Interviewer: The target is acyl carrier protein from Dialister: MQDKIADLLKDINGKDRISDFNMDLFENDMLDSLGIAQLVAALEENFNIEIDPEDILPENFSTINEISALVRKYMA

The starting antibody Fv, numbered sequentially along each chain, is: VH: QVQLVESGPALVKPTQTLTLTCSFSGFSLSTSGVAISWIRQPPGKALEWLALIDYRDRKIYSSSLKTRLTISKDTSKSQVVLTMTNMDPVDTATYYCARAEHDIPYIEFLYSLWGRGTLVTVSS VL: QPVLTQPPSASGTPGQRVTISCSGSSSRLIGHHLSWYQQVPGTAPKLLIYGNDKRPSGVPDRFSGSKSATSASLAISGLQSEDEADYYCAALDSRGGLPSVFGGGTKLTVL

Predicted structure:
Amino acid sequence: MQDKIADLLKDINGKDRISDFNMDLFENDMLDSLGIAQLVAALEENFNIEIDPEDILPENFSTINEISALVRKYMA
Amino acid sequence: QVQLVESGPALVKPTQTLTLTCSFSGFSLSTSGVAISWIRQPPGKALEWLALIDYRDRKIYSSSLKTRLTISKDTSKSQVVLTMTNMDPVDTATYYCARAEHDIPYIEFLYSLWGRGTLVTVSS
Amino acid sequence: QPVLTQPPSASGTPGQRVTISCSGSSSRLIGHHLSWYQQVPGTAPKLLIYGNDKRPSGVPDRFSGSKSATSASLAISGLQSEDEADYYCAALDSRGGLPSVFGGGTKLTVL
């Protein structure tokens, strides 16, 4: 799951693929508001889920591991 | 002075292609987090977002108009260009360009700076 | 089809408080990324509120925003004649990957 999220982020931000899944994505300029909008669309498509806007919070997108936890919440 | 100015034809005939230029000054589209959007407003109607291009050359289009729109930038000229094909009288509107910036932690785009707009009339 | 719905008009007298509502066609649009724009007739829109309830520098504190799960509200206290304008809510549509969706607008008349 985390590897797929890293691939999606690379497609969105055009930067090198992230290997440290605990790296803060905002502090390292790997994700921004446009990136979150695109990532949510990609996550919903690739994992066949529908993410509630109430869960689209900065703390849920700060690392790949946080994004993975968010996706797992919707796959149960 | 930080500003944007829209330019293009005031009158376009149905089926023609519209080309609009947003010329900006006092900031750079190379700055992290900066983007330019095109937003239109038919007379007496609501604002409608059309397209965005950002500092990384990421491009997003309105889903209903995606096949008709192309956005590009020339950072060295401080310009963003929008083309819209197959114009129709319903496309008559004031067209704005606006500087978009995102605000983490709020996960939104803020249009803090707008051009004055240019009226485009589509009529035979 | 994401839609932000506003009443088409609102009115008040000078000194009064007026509120303008904004509701989403689904909960996906109304979250913590809602903004408001003021458009004086014949001019471009101006950012008034961001992040549901924050004011940019230069916006008077008589303008305030609030939000619930499916709706948002702009409040204008101490209404003044220069507040007569069109008001638009806006949000990011994460499902569609769209940076901005605008409401239908509310024409505020100061009586």

Designer: The structures are all models, so every effect on binding is a prediction.

Interviewer: The first candidate has H:R56→A in CDR-H2 and H:I107→V in CDR-H3, with no dependable starting contacts. Do they do anything to binding?

Designer: Not really, the prediction is neutral. The antibody's placement stays uncertain, and the start remains the parent sequence.

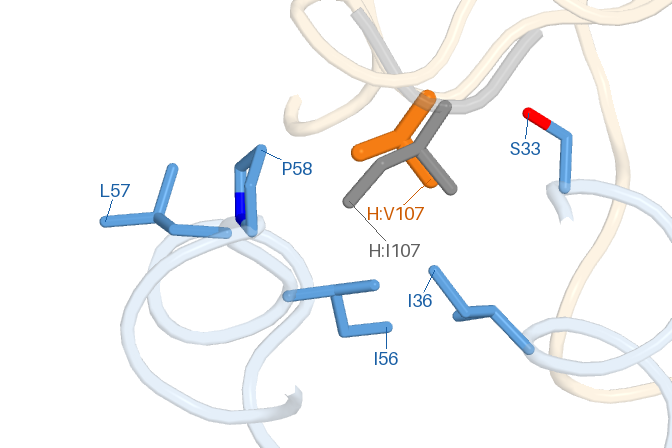
H:I107→V with target S33, I36, I56, L57 and P58; close-ups show old side chains gray, new ones orange and target residues blue. Dashes in these pictures mark polar contacts in a single prediction; only those that persist from model to model count as bonds in the text.

Interviewer: Take H:P105→E and H:F109→I in CDR-H3, again without reliable contacts. Is affinity gained or lost?

Designer: Predicted affinity rises, and this becomes the parent sequence. The antibody now settles into place, H:E105 grazing target P58 and H:I109 grazing S33 and L34. Such faint contacts explain little; perhaps the loop's shape changes.

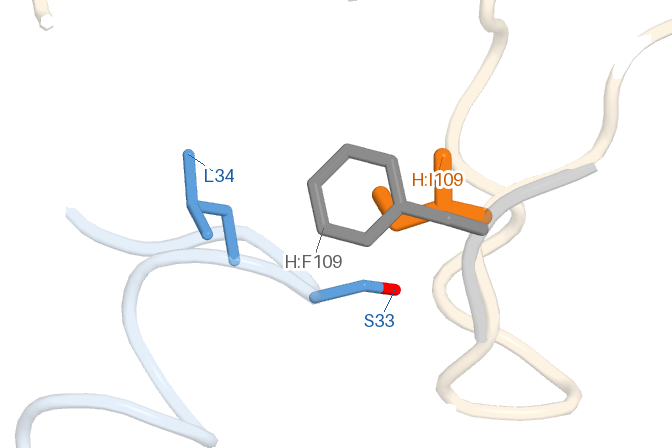
H:F109→I with target S33 and L34.

Interviewer: H:H102 rests against target D32 and S33, while L:G97 in CDR-L3 brushes A37. Do H:H102→Q and L:G97→L improve or worsen binding?

Designer: Neither in the models, so the parent sequence stays. H:Q102 hydrogen-bonds to target D32 and the backbone of S33 and L34, and L:L97 meets Q38 and A41. L:L92 loses target A37, possibly offsetting these additions.

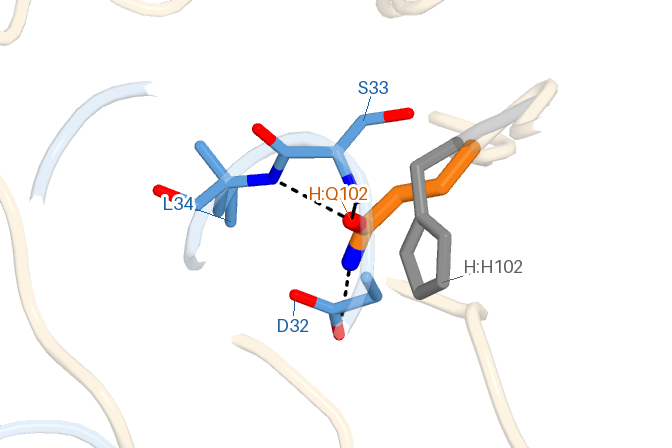
H:H102→Q with target D32, S33 and L34.

Interviewer: Characterise H:H102→Q paired instead with L:R95→K, whose arginine forms salt bridges with target E44 and E50.

Designer: Very favourable: predicted binding improves greatly, and both replacements enter the parent sequence. H:Q102 makes the same hydrogen bonds, its amide suiting both acid and backbone, while L:K95 retains only the E44 bridge. Either lysine matters or L:L97 previously masked glutamine's benefit.

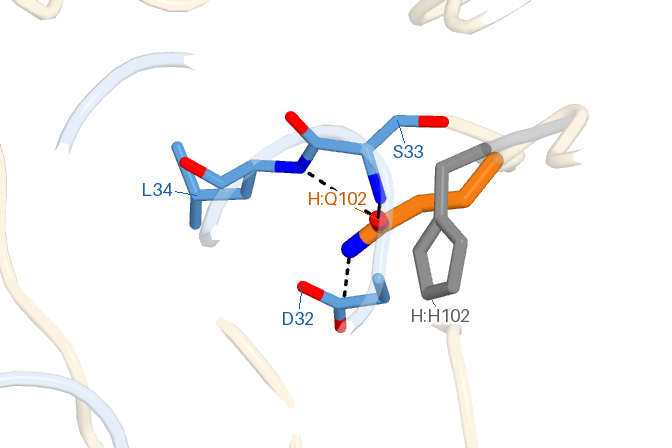
H:H102→Q with target D32, S33 and L34.

Interviewer: H:R56 touches target K15, despite their like charges, and bonds to N13's backbone. H:D103 and H:E108 make backbone hydrogen bonds to target S33, and H:I109 contacts L34. What affinity change is expected from H:R56→Y, H:D103→R, H:E108→Q and H:I109→F?

Designer: A large predicted decrease. H:F109 contacts target S33 and L34, but the other replaced positions lose their hydrogen bonds, and H:Y55 loses its bond to D29. The polar network probably suffers, though no single replacement can be blamed.

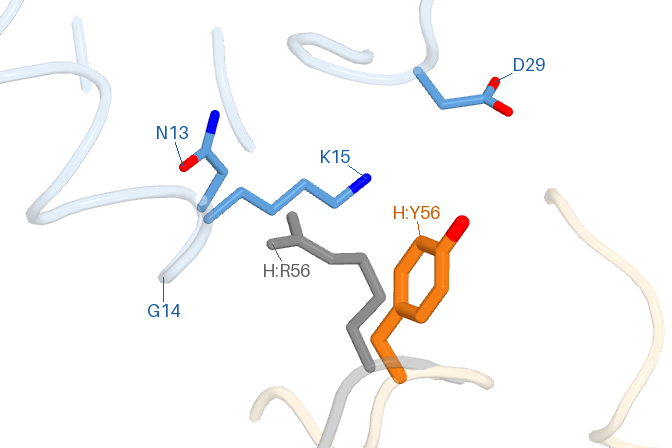
H:R56→Y with target N13, G14, K15 and D29.

Interviewer: H:I60 and L:P99 both lie against target L34, and H:I60 also against Q38. Characterise the outcome of H:I60→Y with L:P99→I.

Designer: Severely impaired binding is predicted. H:Y60 keeps target L34 and hydrogen-bonds to Q38, but L:I99 disengages and H:R58 loses L34. Proline's rigid ring may help shape the pocket around that leucine.

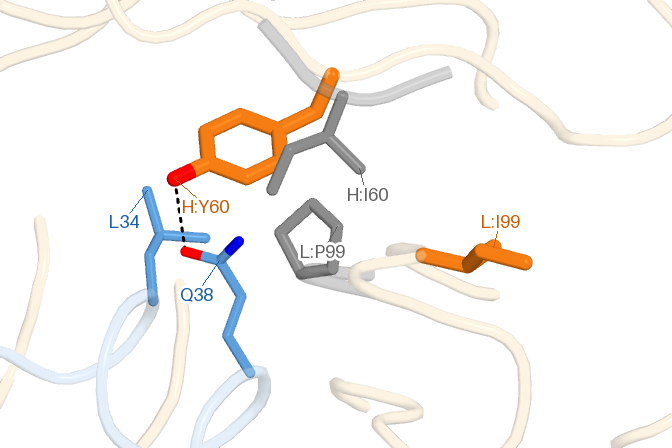
H:I60→Y and L:P99→I with target L34 and Q38.

Interviewer: L:L92 contacts target S33 and A37; L:G97 skims A37, Q38 and A41. Do L:L92→F and L:G97→L affect binding?

Designer: Yes, they are predicted to weaken it. L:F92 adds target L34 and L:L97 leans on A37 and Q38, but L:P99 loses L34 and L:S94 loses V40. The aromatic ring may crowd its neighbours.

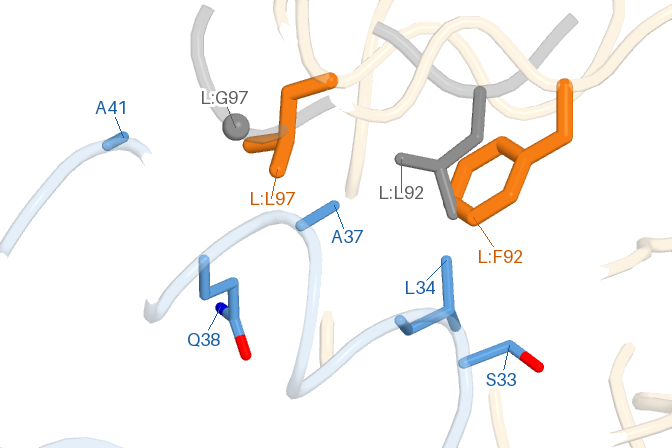
L:L92→F and L:G97→L with target S33, L34, A37, Q38 and A41.

Interviewer: H:R56 lies by target N13 and K15, and H:I107 spans S33, I36, I56, L57 and P58. In CDR-L1, L:R28 contacts target P53 and L:H32 brushes I56. Do H:R56→Q, H:I107→Y, L:R28→K and L:H32→T gain or lose affinity?

Designer: They lose a great deal of predicted affinity. L:K28 gains a salt bridge to target E44, but H:Q56 drops the N13 bond, L:T32 only grazes P53, and H:Y107 gives up L57 and P58. That hydrophobic patch may prefer a compact aliphatic side chain.

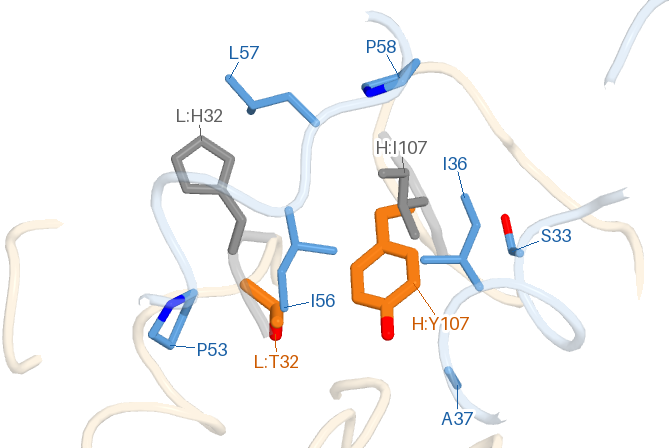
H:I107→Y and L:H32→T with target S33, I36, A37, P53, I56, L57 and P58.

Interviewer: H:I104 sits against target F26 and D32, and H:E108's backbone bonds to S33. Are H:I104→W and H:E108→Y better or worse for binding?

Designer: Much worse, as modelled. The backbone bond survives, but H:W104 keeps only target F26 and H:I107 loses S33. The rings may be too bulky for this loop.

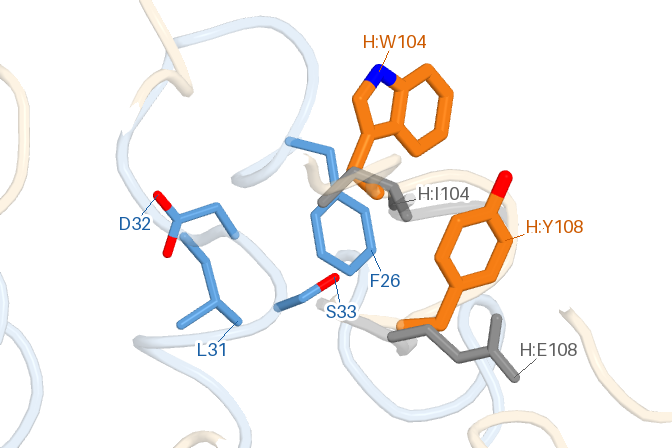
H:I104→W and H:E108→Y with target F26, L31, D32 and S33.

Interviewer: Characterise H:E108→D, L:L92→Y, L:S94→Y and L:P99→T. The old residues meet target S33, S33 and A37, V40, and L34, respectively.

Designer: Unfavourable: predicted binding suffers. H:D108 keeps the backbone bond, and both tyrosines reach target A37, but L:Y94 leaves V40 and L:T99 leaves L34. Again, added rings and a missing proline may distort CDR-L3.

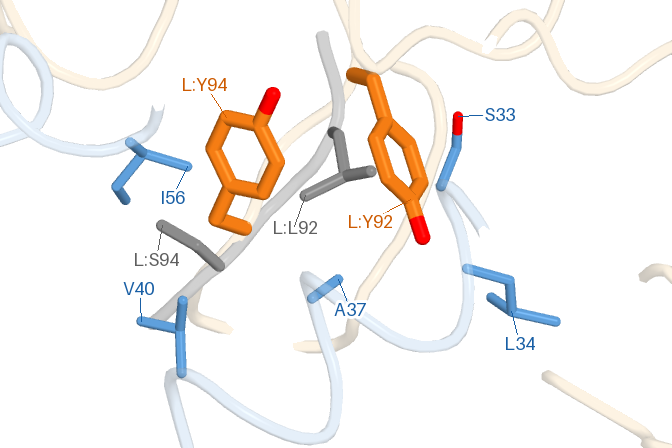
L:S94→Y and L:L92→Y with target S33, L34, A37, V40 and I56.

Interviewer: H:Q102 bonds to target D32, S33 and L34, H:I107 covers the patch around I36, L:H32 grazes I56, and L:P99 contacts L34. What change is expected from H:Q102→M, H:I107→N, L:H32→R and L:P99→I?

Designer: A steep drop in predicted affinity, with no reliable placement left. Methionine cannot reproduce the amide's hydrogen bonds and asparagine suits hydrophobic surfaces poorly, so both plausibly contribute.

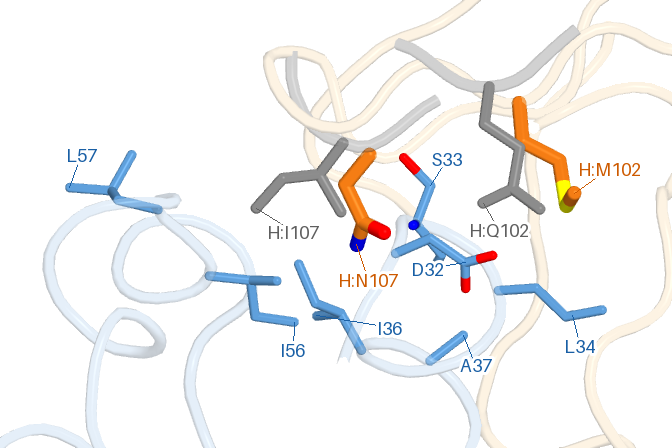
H:I107→N and H:Q102→M with target D32, S33, L34, I36, A37, I56 and L57.

Interviewer: H:I109 contacts target L34, and L:H32 just reaches I56. What is the outcome of H:I109→L with L:H32→F?

Designer: Impaired binding, by prediction. H:L109 keeps target L34 and L:F32 settles against I56, but L:L92 loses A37 and L:P99 loses L34. The new contact may come at CDR-L3's expense.

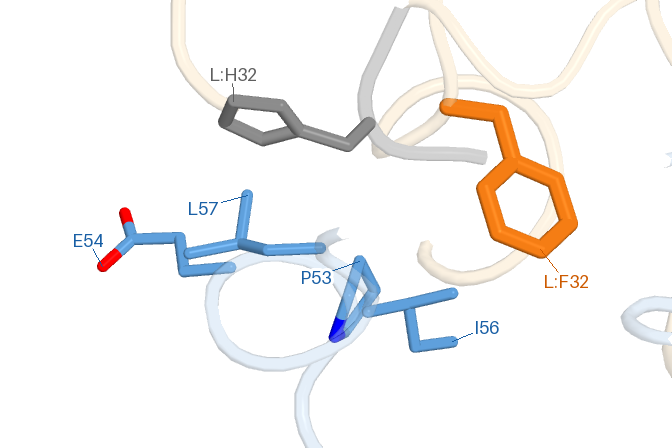
L:H32→F with target P53, E54, I56 and L57.

Interviewer: H:Y55 hydrogen-bonds to target D29, and L:S94 touches V40. Do H:Y55→H and L:S94→D do anything to binding?

Designer: Yes, modelled binding weakens, although H:R56 gains a salt bridge to target D32. The shorter H:H55 loses the D29 bond, and L:D94 puts charge against nonpolar A37 and V40. Either could be costly.

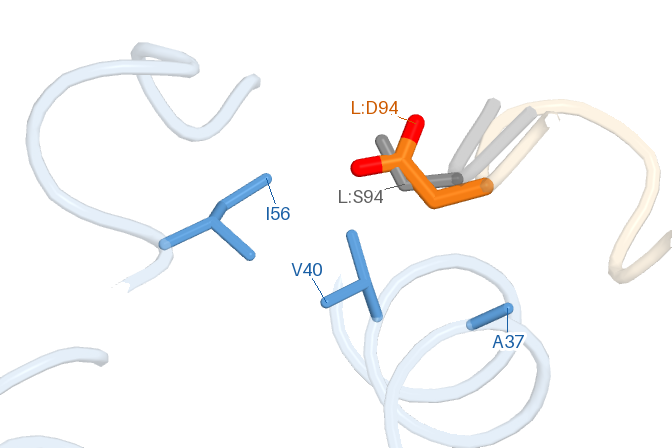
L:S94→D with target A37, V40 and I56.

Interviewer: H:G33 in CDR-H1 has no lasting contact, L:S94 touches target V40, and L:G97 and L:L98 skim the helix around A37. Do H:G33→L, L:S94→V, L:G97→L and L:L98→Q gain or lose affinity?

Designer: They gain predicted affinity, and all enter the parent sequence. H:L33 meets target D32, L:V94 fits against A37, V40 and I56, and L:L97 covers A37 and Q38, while L:Q98 makes no stable contact. H:L52 now reaches target L34, H:Y55 bonds to D32, and H:R58 to Q38. Better aliphatic packing probably helps, but the credit cannot be divided.

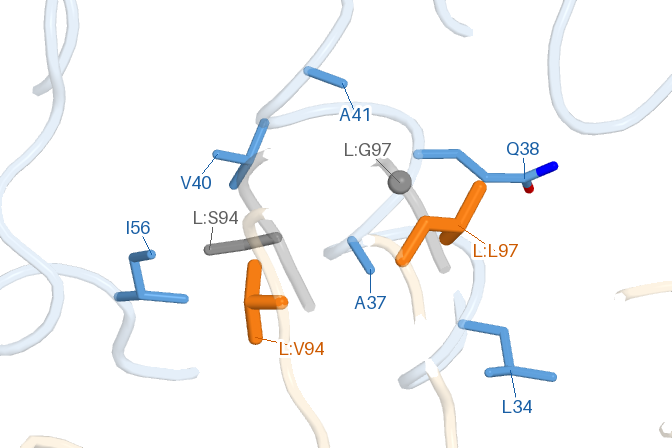
L:S94→V and L:G97→L with target L34, A37, Q38, V40, A41 and I56.

Interviewer: H:L52 rests on target L34, and H:E105 grazes P58. Do H:L52→F and H:E105→T improve or worsen binding?

Designer: They worsen it sharply in the models. Both positions keep their contacts, but H:Q102 and H:I109 lose packing against target L34, and H:R58 loses its Q38 bond. Phenylalanine may overfill the pocket.

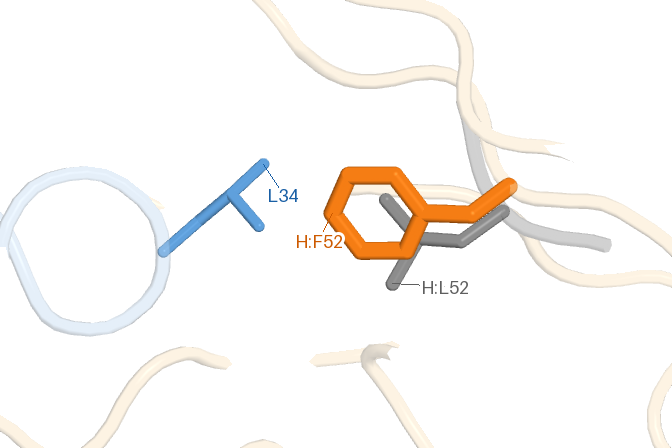
H:L52→F with target L34.

Interviewer: H:R58 forms a salt bridge with target D32, touches L34 and bonds to Q38; H:E108 brushes S33. Characterise H:R58→A with H:E108→K.

Designer: Very unfavourable for predicted binding. H:K108 makes a backbone bond to target S33, but H:A58 merely grazes Q38, and H:Y55 and H:R56 lose hydrogen bonds to D29. Arginine's reach and charge probably anchor CDR-H2.

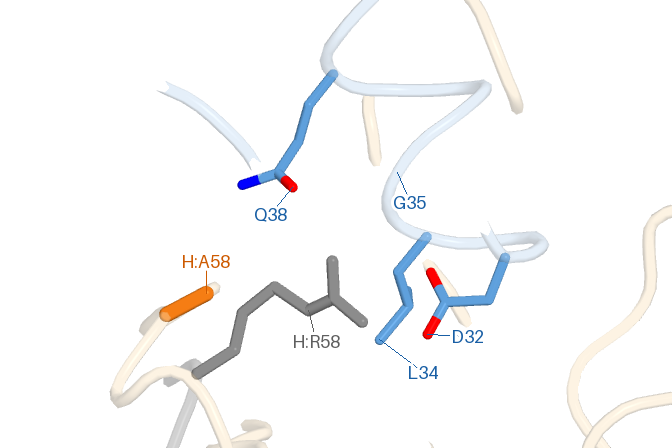
H:R58→A with target D32, L34, G35 and Q38.

Interviewer: Which design comes out best overall?

Designer: The one carrying H:G33→L, H:H102→Q, H:P105→E, H:F109→I, L:S94→V, L:R95→K, L:G97→L and L:L98→Q. It has a confidently modelled interface and is predicted to bind far better than the start: VH: QVQLVESGPALVKPTQTLTLTCSFSGFSLSTSLVAISWIRQPPGKALEWLALIDYRDRKIYSSSLKTRLTISKDTSKSQVVLTMTNMDPVDTATYYCARAEQDIEYIEILYSLWGRGTLVTVSS VL: QPVLTQPPSASGTPGQRVTISCSGSSSRLIGHHLSWYQQVPGTAPKLLIYGNDKRPSGVPDRFSGSKSATSASLAISGLQSEDEADYYCAALDVKGLQPSVFGGGTKLTVL

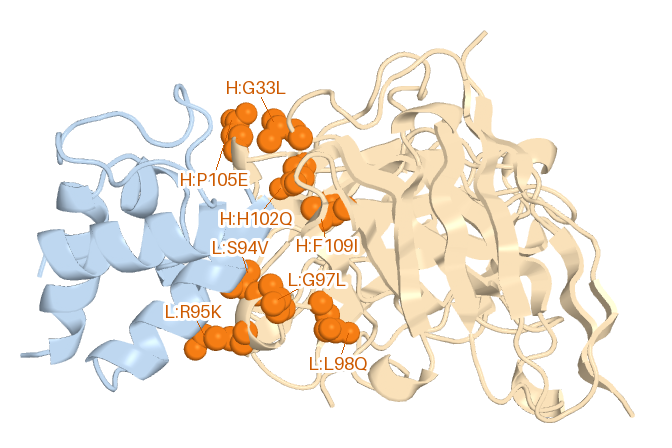
The final complex, target pale blue and binder pale orange, with side chains that differ from the start as orange spheres.

Interviewer: What does this target want from a binder?

Designer: The predictions favour a snug pocket around target L34, lined by H:L52, H:I60, H:I109 and L:P99. Beside it they favour hydrogen-bond donors and positive charge: H:Y55 and H:R56 for target D29, H:R58 for D32 and Q38, and H:Q102 for D32 and the backbone of S33 and L34.

Aliphatic side chains suit the nonpolar surfaces, with H:I104 on target F26, H:I107 across I36, I56, L57 and P58, and L:V94 and L:L97 around A37. At the edge, L:K95 pairs with target E44.

The predictions disfavour aromatic rings at these aliphatic positions, charge at L:94, and removing L:P99 or the polar anchors. Those lessons come from combined replacements, but one pattern recurs: a new contact is often a poor trade when neighbours lose their hold on target L34.